User: What is the target?

Expert: It is an archaeal protein annotated as containing a putative phage metallopeptidase domain. The binding site is a largely nonpolar surface made of strands, loops and a short helix.

User: These are the sequences of the target and a 78-residue minibinder.

Target: MQYMDAPDIRQRMEHIVRTVGMDHVDLTRVACFRSKGSSTRRIIARCHGLPKVMQLGLNTRAFYCIEMISERFDRMSEDDQTYVLIHELMHIPKSFGGGFRQHDFVCRREVQKVQKLYRQRCDPEARNGSVLDQLKTAFKMNAGKE

Starting binder: MKYKGLSDEEQKKLDKLQKKLAKKQVAMEKGIPSDVKITEEEKELMKRVYRNASPLEILEMIAEMDKLQEEEKKKLEQ

Modelled complex:
Amino acid sequence: MQYMDAPDIRQRMEHIVRTVGMDHVDLTRVACFRSKGSSTRRIIARCHGLPKVMQLGLNTRAFYCIEMISERFDRMSEDDQTYVLIHELMHIPKSFGGGFRQHDFVCRREVQKVQKLYRQRCDPEARNGSVLDQLKTAFKMNAGKE
Amino acid sequence: MKYKGLSDEEQKKLDKLQKKLAKKQVAMEKGIPSDVKITEEEKELMKRVYRNASPLEILEMIAEMDKLQEEEKKKLEQ
């Protein structure tokens, strides 16, 4: 297994976070990597978190590494890659809460809603104030679980 | 995994510590009591390694912990 820095993926994640307004994502606590030589055939991406026992022992906050398995991720369409990136981003913010359980529920339907908003925001024809309202509505549904 | 700046003795201690942490982490996730004790010396070693580690080295620490946790889960499933 070999890990490599992925500044292109980081740039895409930053664009997603800004475009859809993911206020709960702290990208200063996230690192992005590609991997080669993975034996898995089912996994496209992994969200690695500093384990709770390490957070307690180190007296530090959560830190996350998003690994894209290059053999699978790089072959996907741009749209499918965007889905994966949004999924991992939505997963990370929920895990920051000091616990890694329950509150970080992320399902396909929720990811698809965020992806629709991302596409609409990137569409040149979707430039009026309703795009901002759509983003606020999407994040209200995710954040309403607080 | 070898981290830059550790003696061979310190690396062996870190290897043992990572296995202990993986056991403790799996027990916590499954709601099982753990008899694993992490000493103050081990905590100080972990802090020093983490503080001096590059972001890539931190990723490698986390990935090794994930691997060790999976190995521990398999032992429990026998």

How do they fit together?

Expert: Binder helix 1 lies against target P51, K52 and V53, and helix 2 covers target L50, G57 and L58. Helix 3 runs from target P51 and M54 across to Y3, F33, F63 and C65. All structures and binding effects here are model predictions, untested by any assay. Each mutant changes the binder and is compared with the reference, the best design so far.

User: What does K24L+Q25Y do?

Expert: It is predicted to diminish binding. In the starting design both residues touch target V53, and Q25 also meets P51 and hydrogen-bonds to the backbone of K52 and V53. The mutant cannot be placed reliably. Tyrosine lacks glutamine's amide, so losing those bonds is a plausible cause, though K24L may contribute.

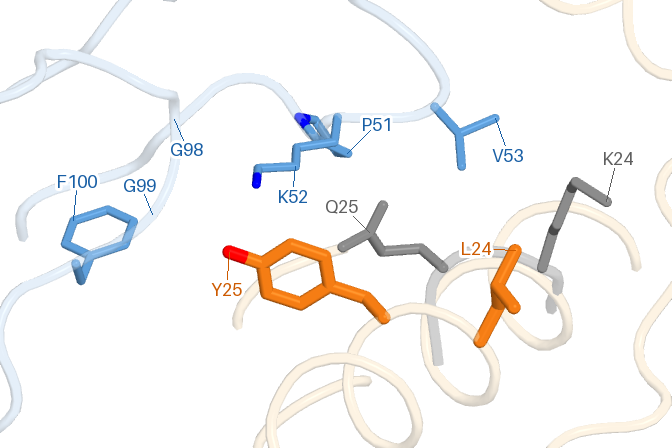
K24L+Q25Y near target P51, K52 and V53, with old side chains gray, new ones orange and target residues blue. Dashes in these pictures mark polar contacts in a single prediction; some don't hold up in repeat predictions, and the text doesn't count them.

User: And A63L?

Expert: That gives a large predicted gain and becomes the reference. Alanine and leucine both contact target Y3, so the partner is unchanged. Alanine offers only a methyl group, however, and leucine probably covers more of the aromatic ring while still suiting a helix.

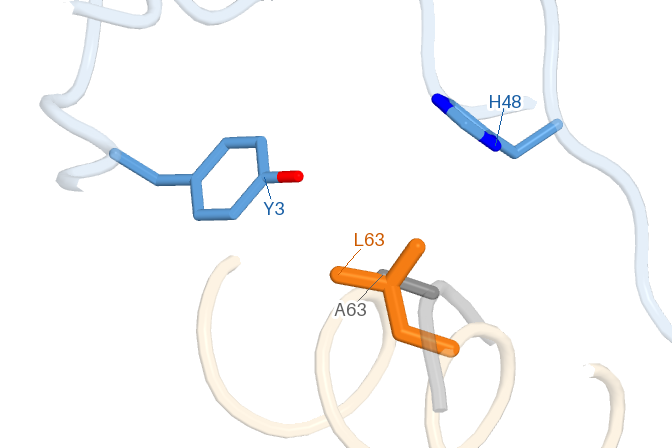
A63L beside target Y3 and H48.

User: How does K43H+M46V fare?

Expert: It ranks lower. Binder K43 only grazes target G57, whereas H43 rests against it and hydrogen-bonds to its backbone. M46 touches target G57 and L58, but V46 keeps only L58. Valine is short and branches near the backbone, which suits helices poorly, and that may outweigh the new bond.

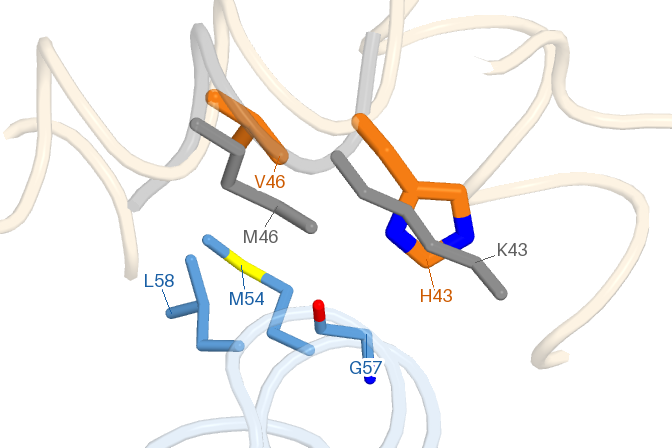
K43H+M46V with target M54, G57 and L58.

User: What about M28N+Y50M?

Expert: The calculation disfavors it. Binder M28 lies against target K52 and V53, while the shorter, polar N28 just brushes V53. Binder Y50 spans target L50 and L58, and M50 retains only L50. Both positions give up nonpolar contact, so either could be responsible.

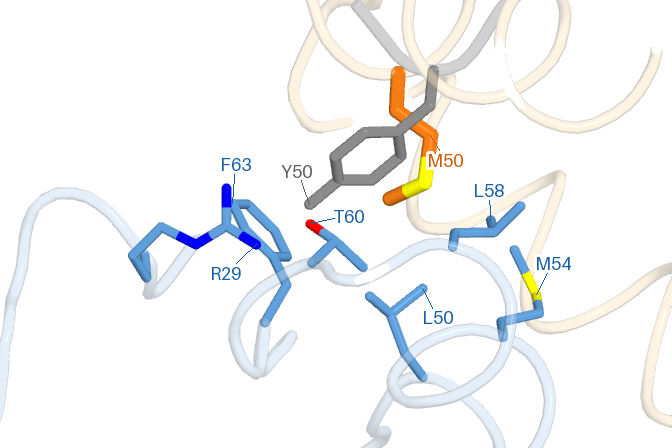
Y50M among target R29, L50, M54 and L58.

User: What happens with L59W+M61V?

Expert: A large loss is predicted. Binder L59 nestles among target Y3, F33, H48 and C65, and tryptophan keeps these and adds E67. V61 sits closer against target M54 than methionine does. Despite those additions, binder Y50 loses target L50. The bulky indole may displace the helices, but valine could also be at fault.

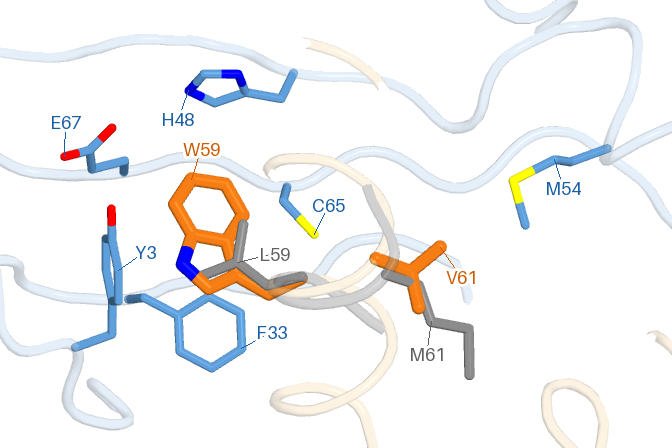
L59W+M61V with target Y3, F33, H48, M54 and C65.

User: And P55Y+I62Y?

Expert: That mutant is far less likely to bind, by the model. Binder P55 skims target A31, F33 and C65, and I62 sits against G49 and L50. With two tyrosines, no dependable binding arrangement emerges. An aromatic ring may be too large so near the backbone at G49, although the two mutations cannot be separated.

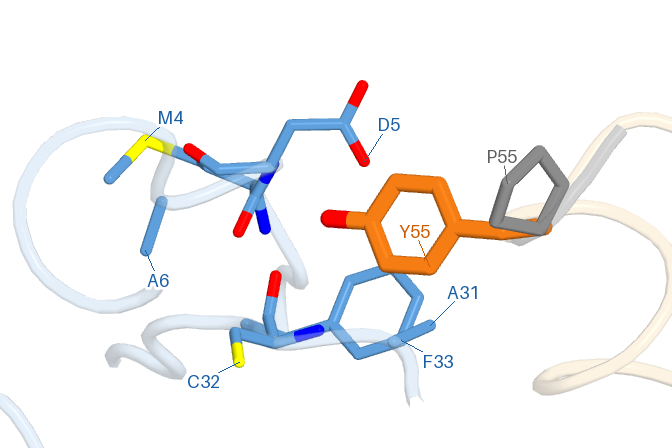
P55Y overlaid on the reference pose, near target D5, A31 and F33.

User: What does the model make of Y50I+M61V?

Expert: It ranks much lower. Isoleucine at binder position 50 gives up tyrosine's contacts with target L50 and L58 and only grazes M54, against which V61 again settles. Losing the ring's reach is a reasonable explanation. M61V is shared with the L59W mutant, though, and could contribute to both losses.

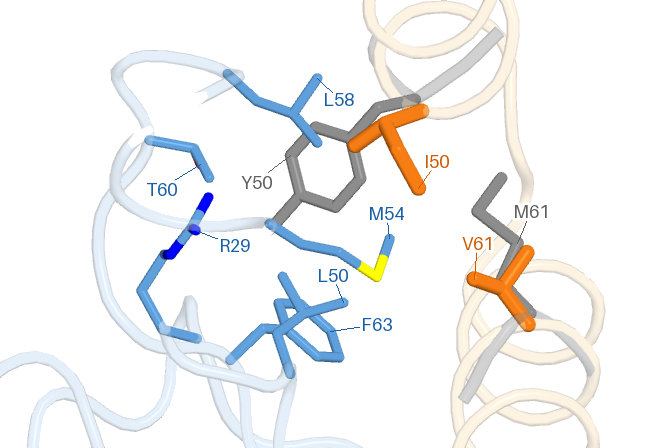
Y50I+M61V near target L50, M54 and L58.

User: How about K43Y+M46Y?

Expert: Predicted binding is essentially unchanged, so the reference stays. Binder Y43 leans on target G57 more than lysine does, and Y46 trades G57 for M54 while keeping L58. This edge of the site seems to have room for rings without rewarding this pair.

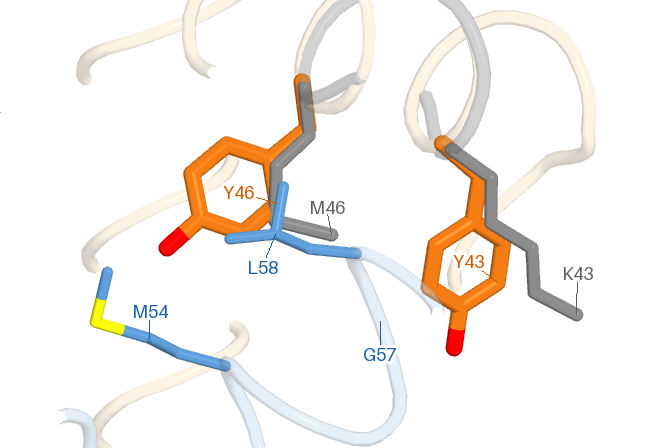
K43Y+M46Y beside target M54, G57 and L58.

User: What comes of L56E+L63I?

Expert: It is strongly disfavored by the calculation. Binder L56 contacts target F33, but E56 leaves that ring and sits loosely by Y3 and D5. I63 keeps target Y3 and adds H48, while binder Y50 loses target L50. Replacing a nonpolar contact with a carboxylate near an aspartate looks costly, though isoleucine's different branching may matter too.

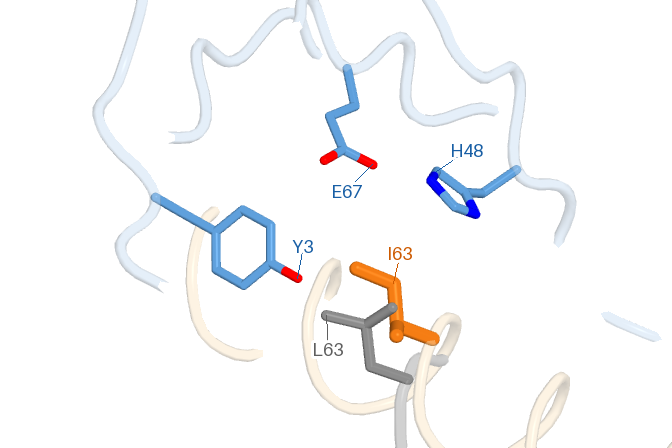
L63I with target Y3, H48 and E67.

User: Does D15N change anything?

Expert: It ranks about level and is not kept. Neither aspartate nor asparagine at this helix 1 position makes lasting contact with the target, so removing the charge probably matters little. Binder M61 settles against target M54, with no evident benefit.

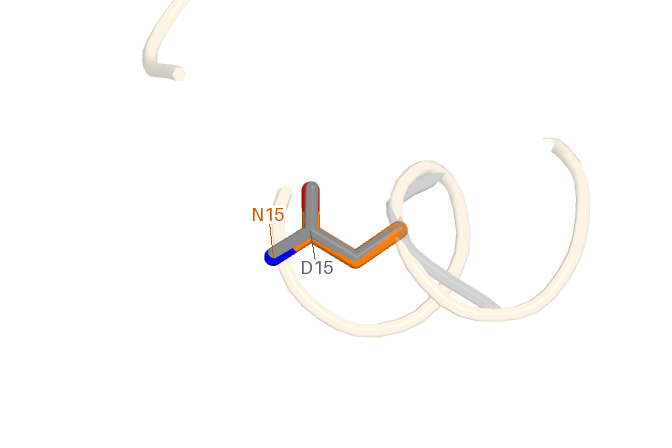
D15N, with no target residue near enough to draw.

User: And P55H+D66E?

Expert: The pair is predicted to boost binding, and both mutations join A63L in the reference. Where proline only skims the surface, binder H55 rests on target A31 and F63. D66 hardly reaches target H48, whereas E66, one methylene longer, lies against it and forms a hydrogen bond. Extra reach plausibly helps at both positions, but neither can be credited alone.

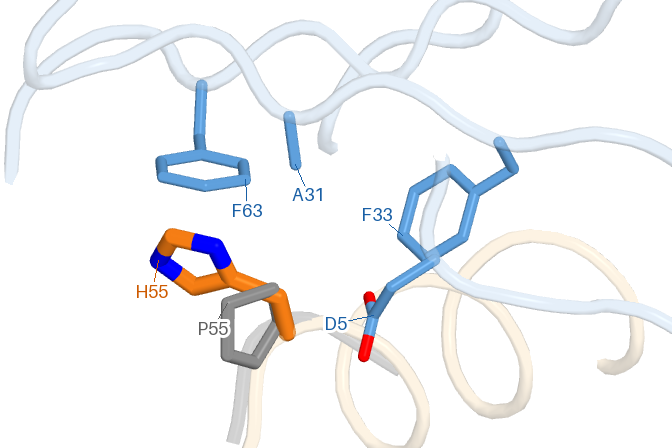
P55H near target D5, A31, F33 and F63.

User: What is the effect of I62K?

Expert: The predicted loss is large. Binder I62 fits against target G49 and L50, and with lysine the model finds no convincing pose. This single mutation pins the effect on position 62. Burying a charged amine there would probably cost hydration with nothing to compensate.

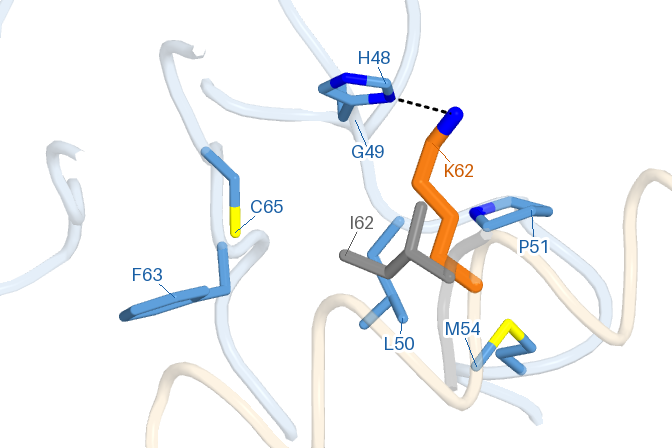
I62K among target H48, G49, L50 and F63.

User: How does M46E+I58M compare?

Expert: The calculation shows no real preference, and the reference stands. Binder E46 keeps target L58 but drops G57, while M58 touches target F63 just as isoleucine does. Binder Y50 gains a hydrogen bond to target R29. Position 46 may be exposed enough for glutamate's charge to stay in water while its carbons meet the leucine.

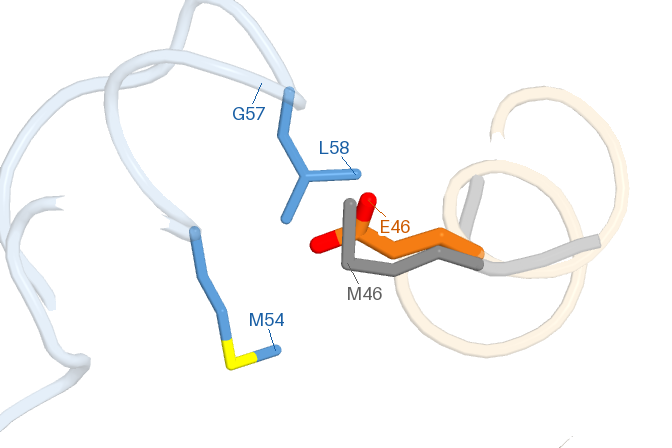
M46E beside target M54, G57 and L58.

User: What about Y50N+I62V?

Expert: It is predicted to diminish binding sharply. Binder N50 keeps target L58 but loses L50. V62 retains target G49 and L50 and adds H48, which binder L59 no longer touches. Both side chains shrink, so the nonpolar cover around target L50 probably thins. Every replacement of binder Y50 so far accompanies a loss, though always with a second mutation.

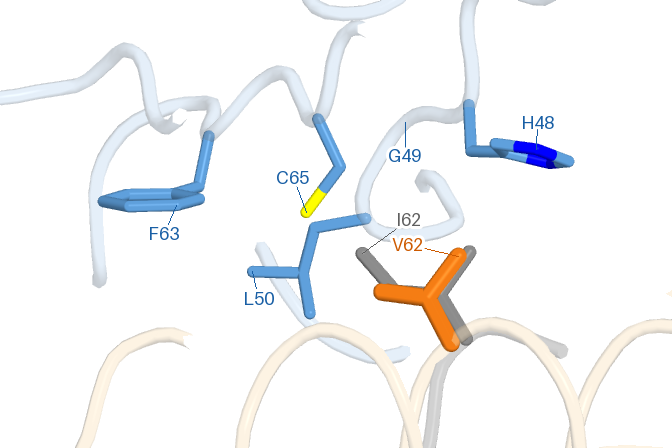
I62V with target H48, G49 and L50.

User: And M46N+L59I?

Expert: It ranks far lower. Binder M46 ordinarily contacts target G57 and L58, and L59 contacts Y3, F33, H48 and C65, but the mutant has no trustworthy placement. Since position 46 accepts quite different residues in other mutants, I suspect isoleucine's shape fits poorly at 59. Asparagine is a weak helix former, however, and may share the blame.

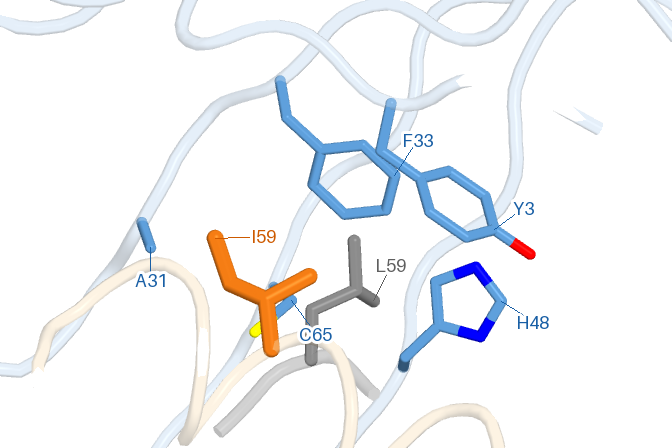
L59I among target Y3, F33, H48 and C65.

User: What does M65V+Q69Y do?

Expert: It gives a predicted loss. Binder M65 bridges target P51 and M54, while V65 exchanges P51 for F100. Y69 also meets target F100, replacing glutamine's faint contact with P51. Binder I62 and E66 touch F100 too, and E66 loses target H48 altogether. The new contacts apparently fail to repay those surrendered.

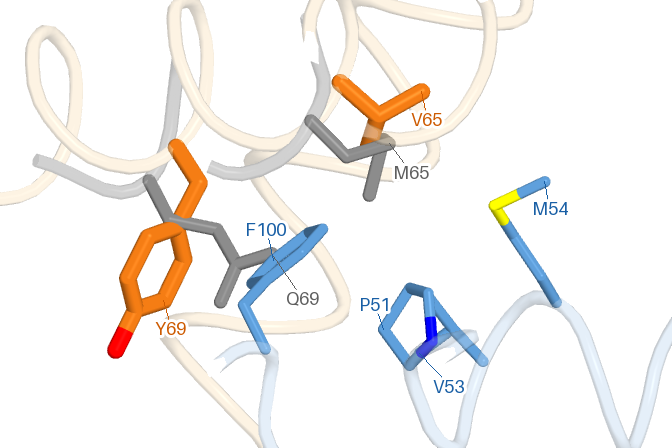
M65V+Q69Y near target P51, M54 and F100.

User: How does L21Y+M46L fare?

Expert: The calculation favors it, and both mutations enter the reference. Binder Y21 keeps leucine's contact with target V53 and extends to M54. L46 holds target L58 and swaps G57 for M54. Binder M61 also closes against M54, and Y50 hydrogen-bonds to target R29. Fuller burial of M54 may explain the gain, but Y46 reaches it in an earlier mutant without benefit, so touching it is not enough.

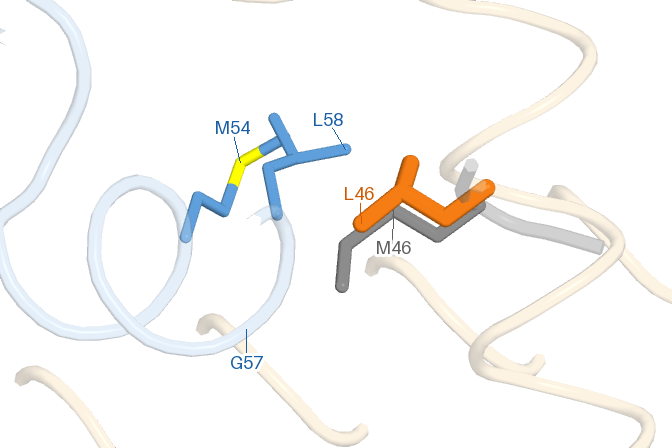
M46L with target M54, G57 and L58.

User: And L59M+E66R?

Expert: By the model, that mutant is much less likely to bind. Binder M59 has the same partners as leucine, target Y3, F33, H48 and C65. R66 still hydrogen-bonds to target H48 but no longer lies against it. These small contact changes hardly explain so large a loss; methionine's flexibility or the reversed charge could be involved.

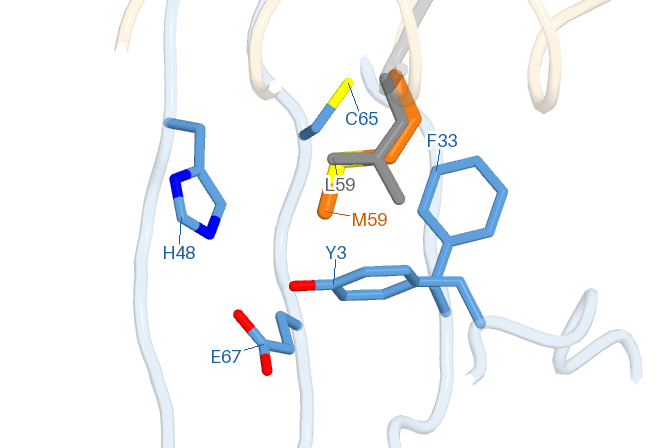
L59M among target Y3, F33, H48 and C65.

User: Which design is best overall?

Expert: The one carrying L21Y+M46L+P55H+A63L+D66E. It ranks far higher than the starting design, and its interface is predicted with confidence.

Its sequence is: MKYKGLSDEEQKKLDKLQKKYAKKQVAMEKGIPSDVKITEEEKELLKRVYRNASHLEILEMILEMEKLQEEEKKKLEQ

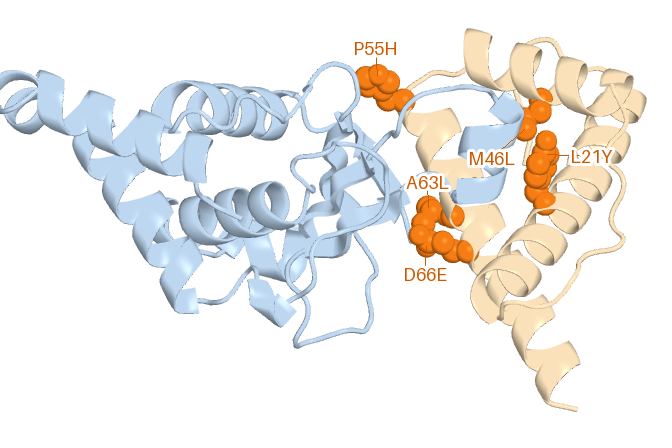
The whole final complex, with the target pale blue, the binder pale orange and side chains that differ from the start as orange spheres.

User: What does this target want from a binder?

Expert: The predictions favor a closely fitted nonpolar core on binder helix 3. The clearest evidence, from single mutations, supports leucine over alanine at 63, against target Y3, and isoleucine over lysine at 62, against target G49 and L50. Paired mutations suggest keeping L59 in its pocket, L56 on target F33, and methionines at 61 and 65 beside target M54. H55 and E66 are favored together, reaching target A31 and F63 at one end and H48 at the other.

On the other helices, the predictions favor binder Y50 spanning target L50 and L58, Q25 bonding to the target backbone, M28 against target K52 and V53, and Y21 with L46 around target M54. Positions 46 and 58 appear more tolerant.

They disfavor charge at binder position 62 and, less certainly, glutamate at 56, arginine at 66, bulky rings at 59 or 62, and smaller residues at 50. Extra contacts alone do not ensure a predicted gain, especially when they displace existing ones.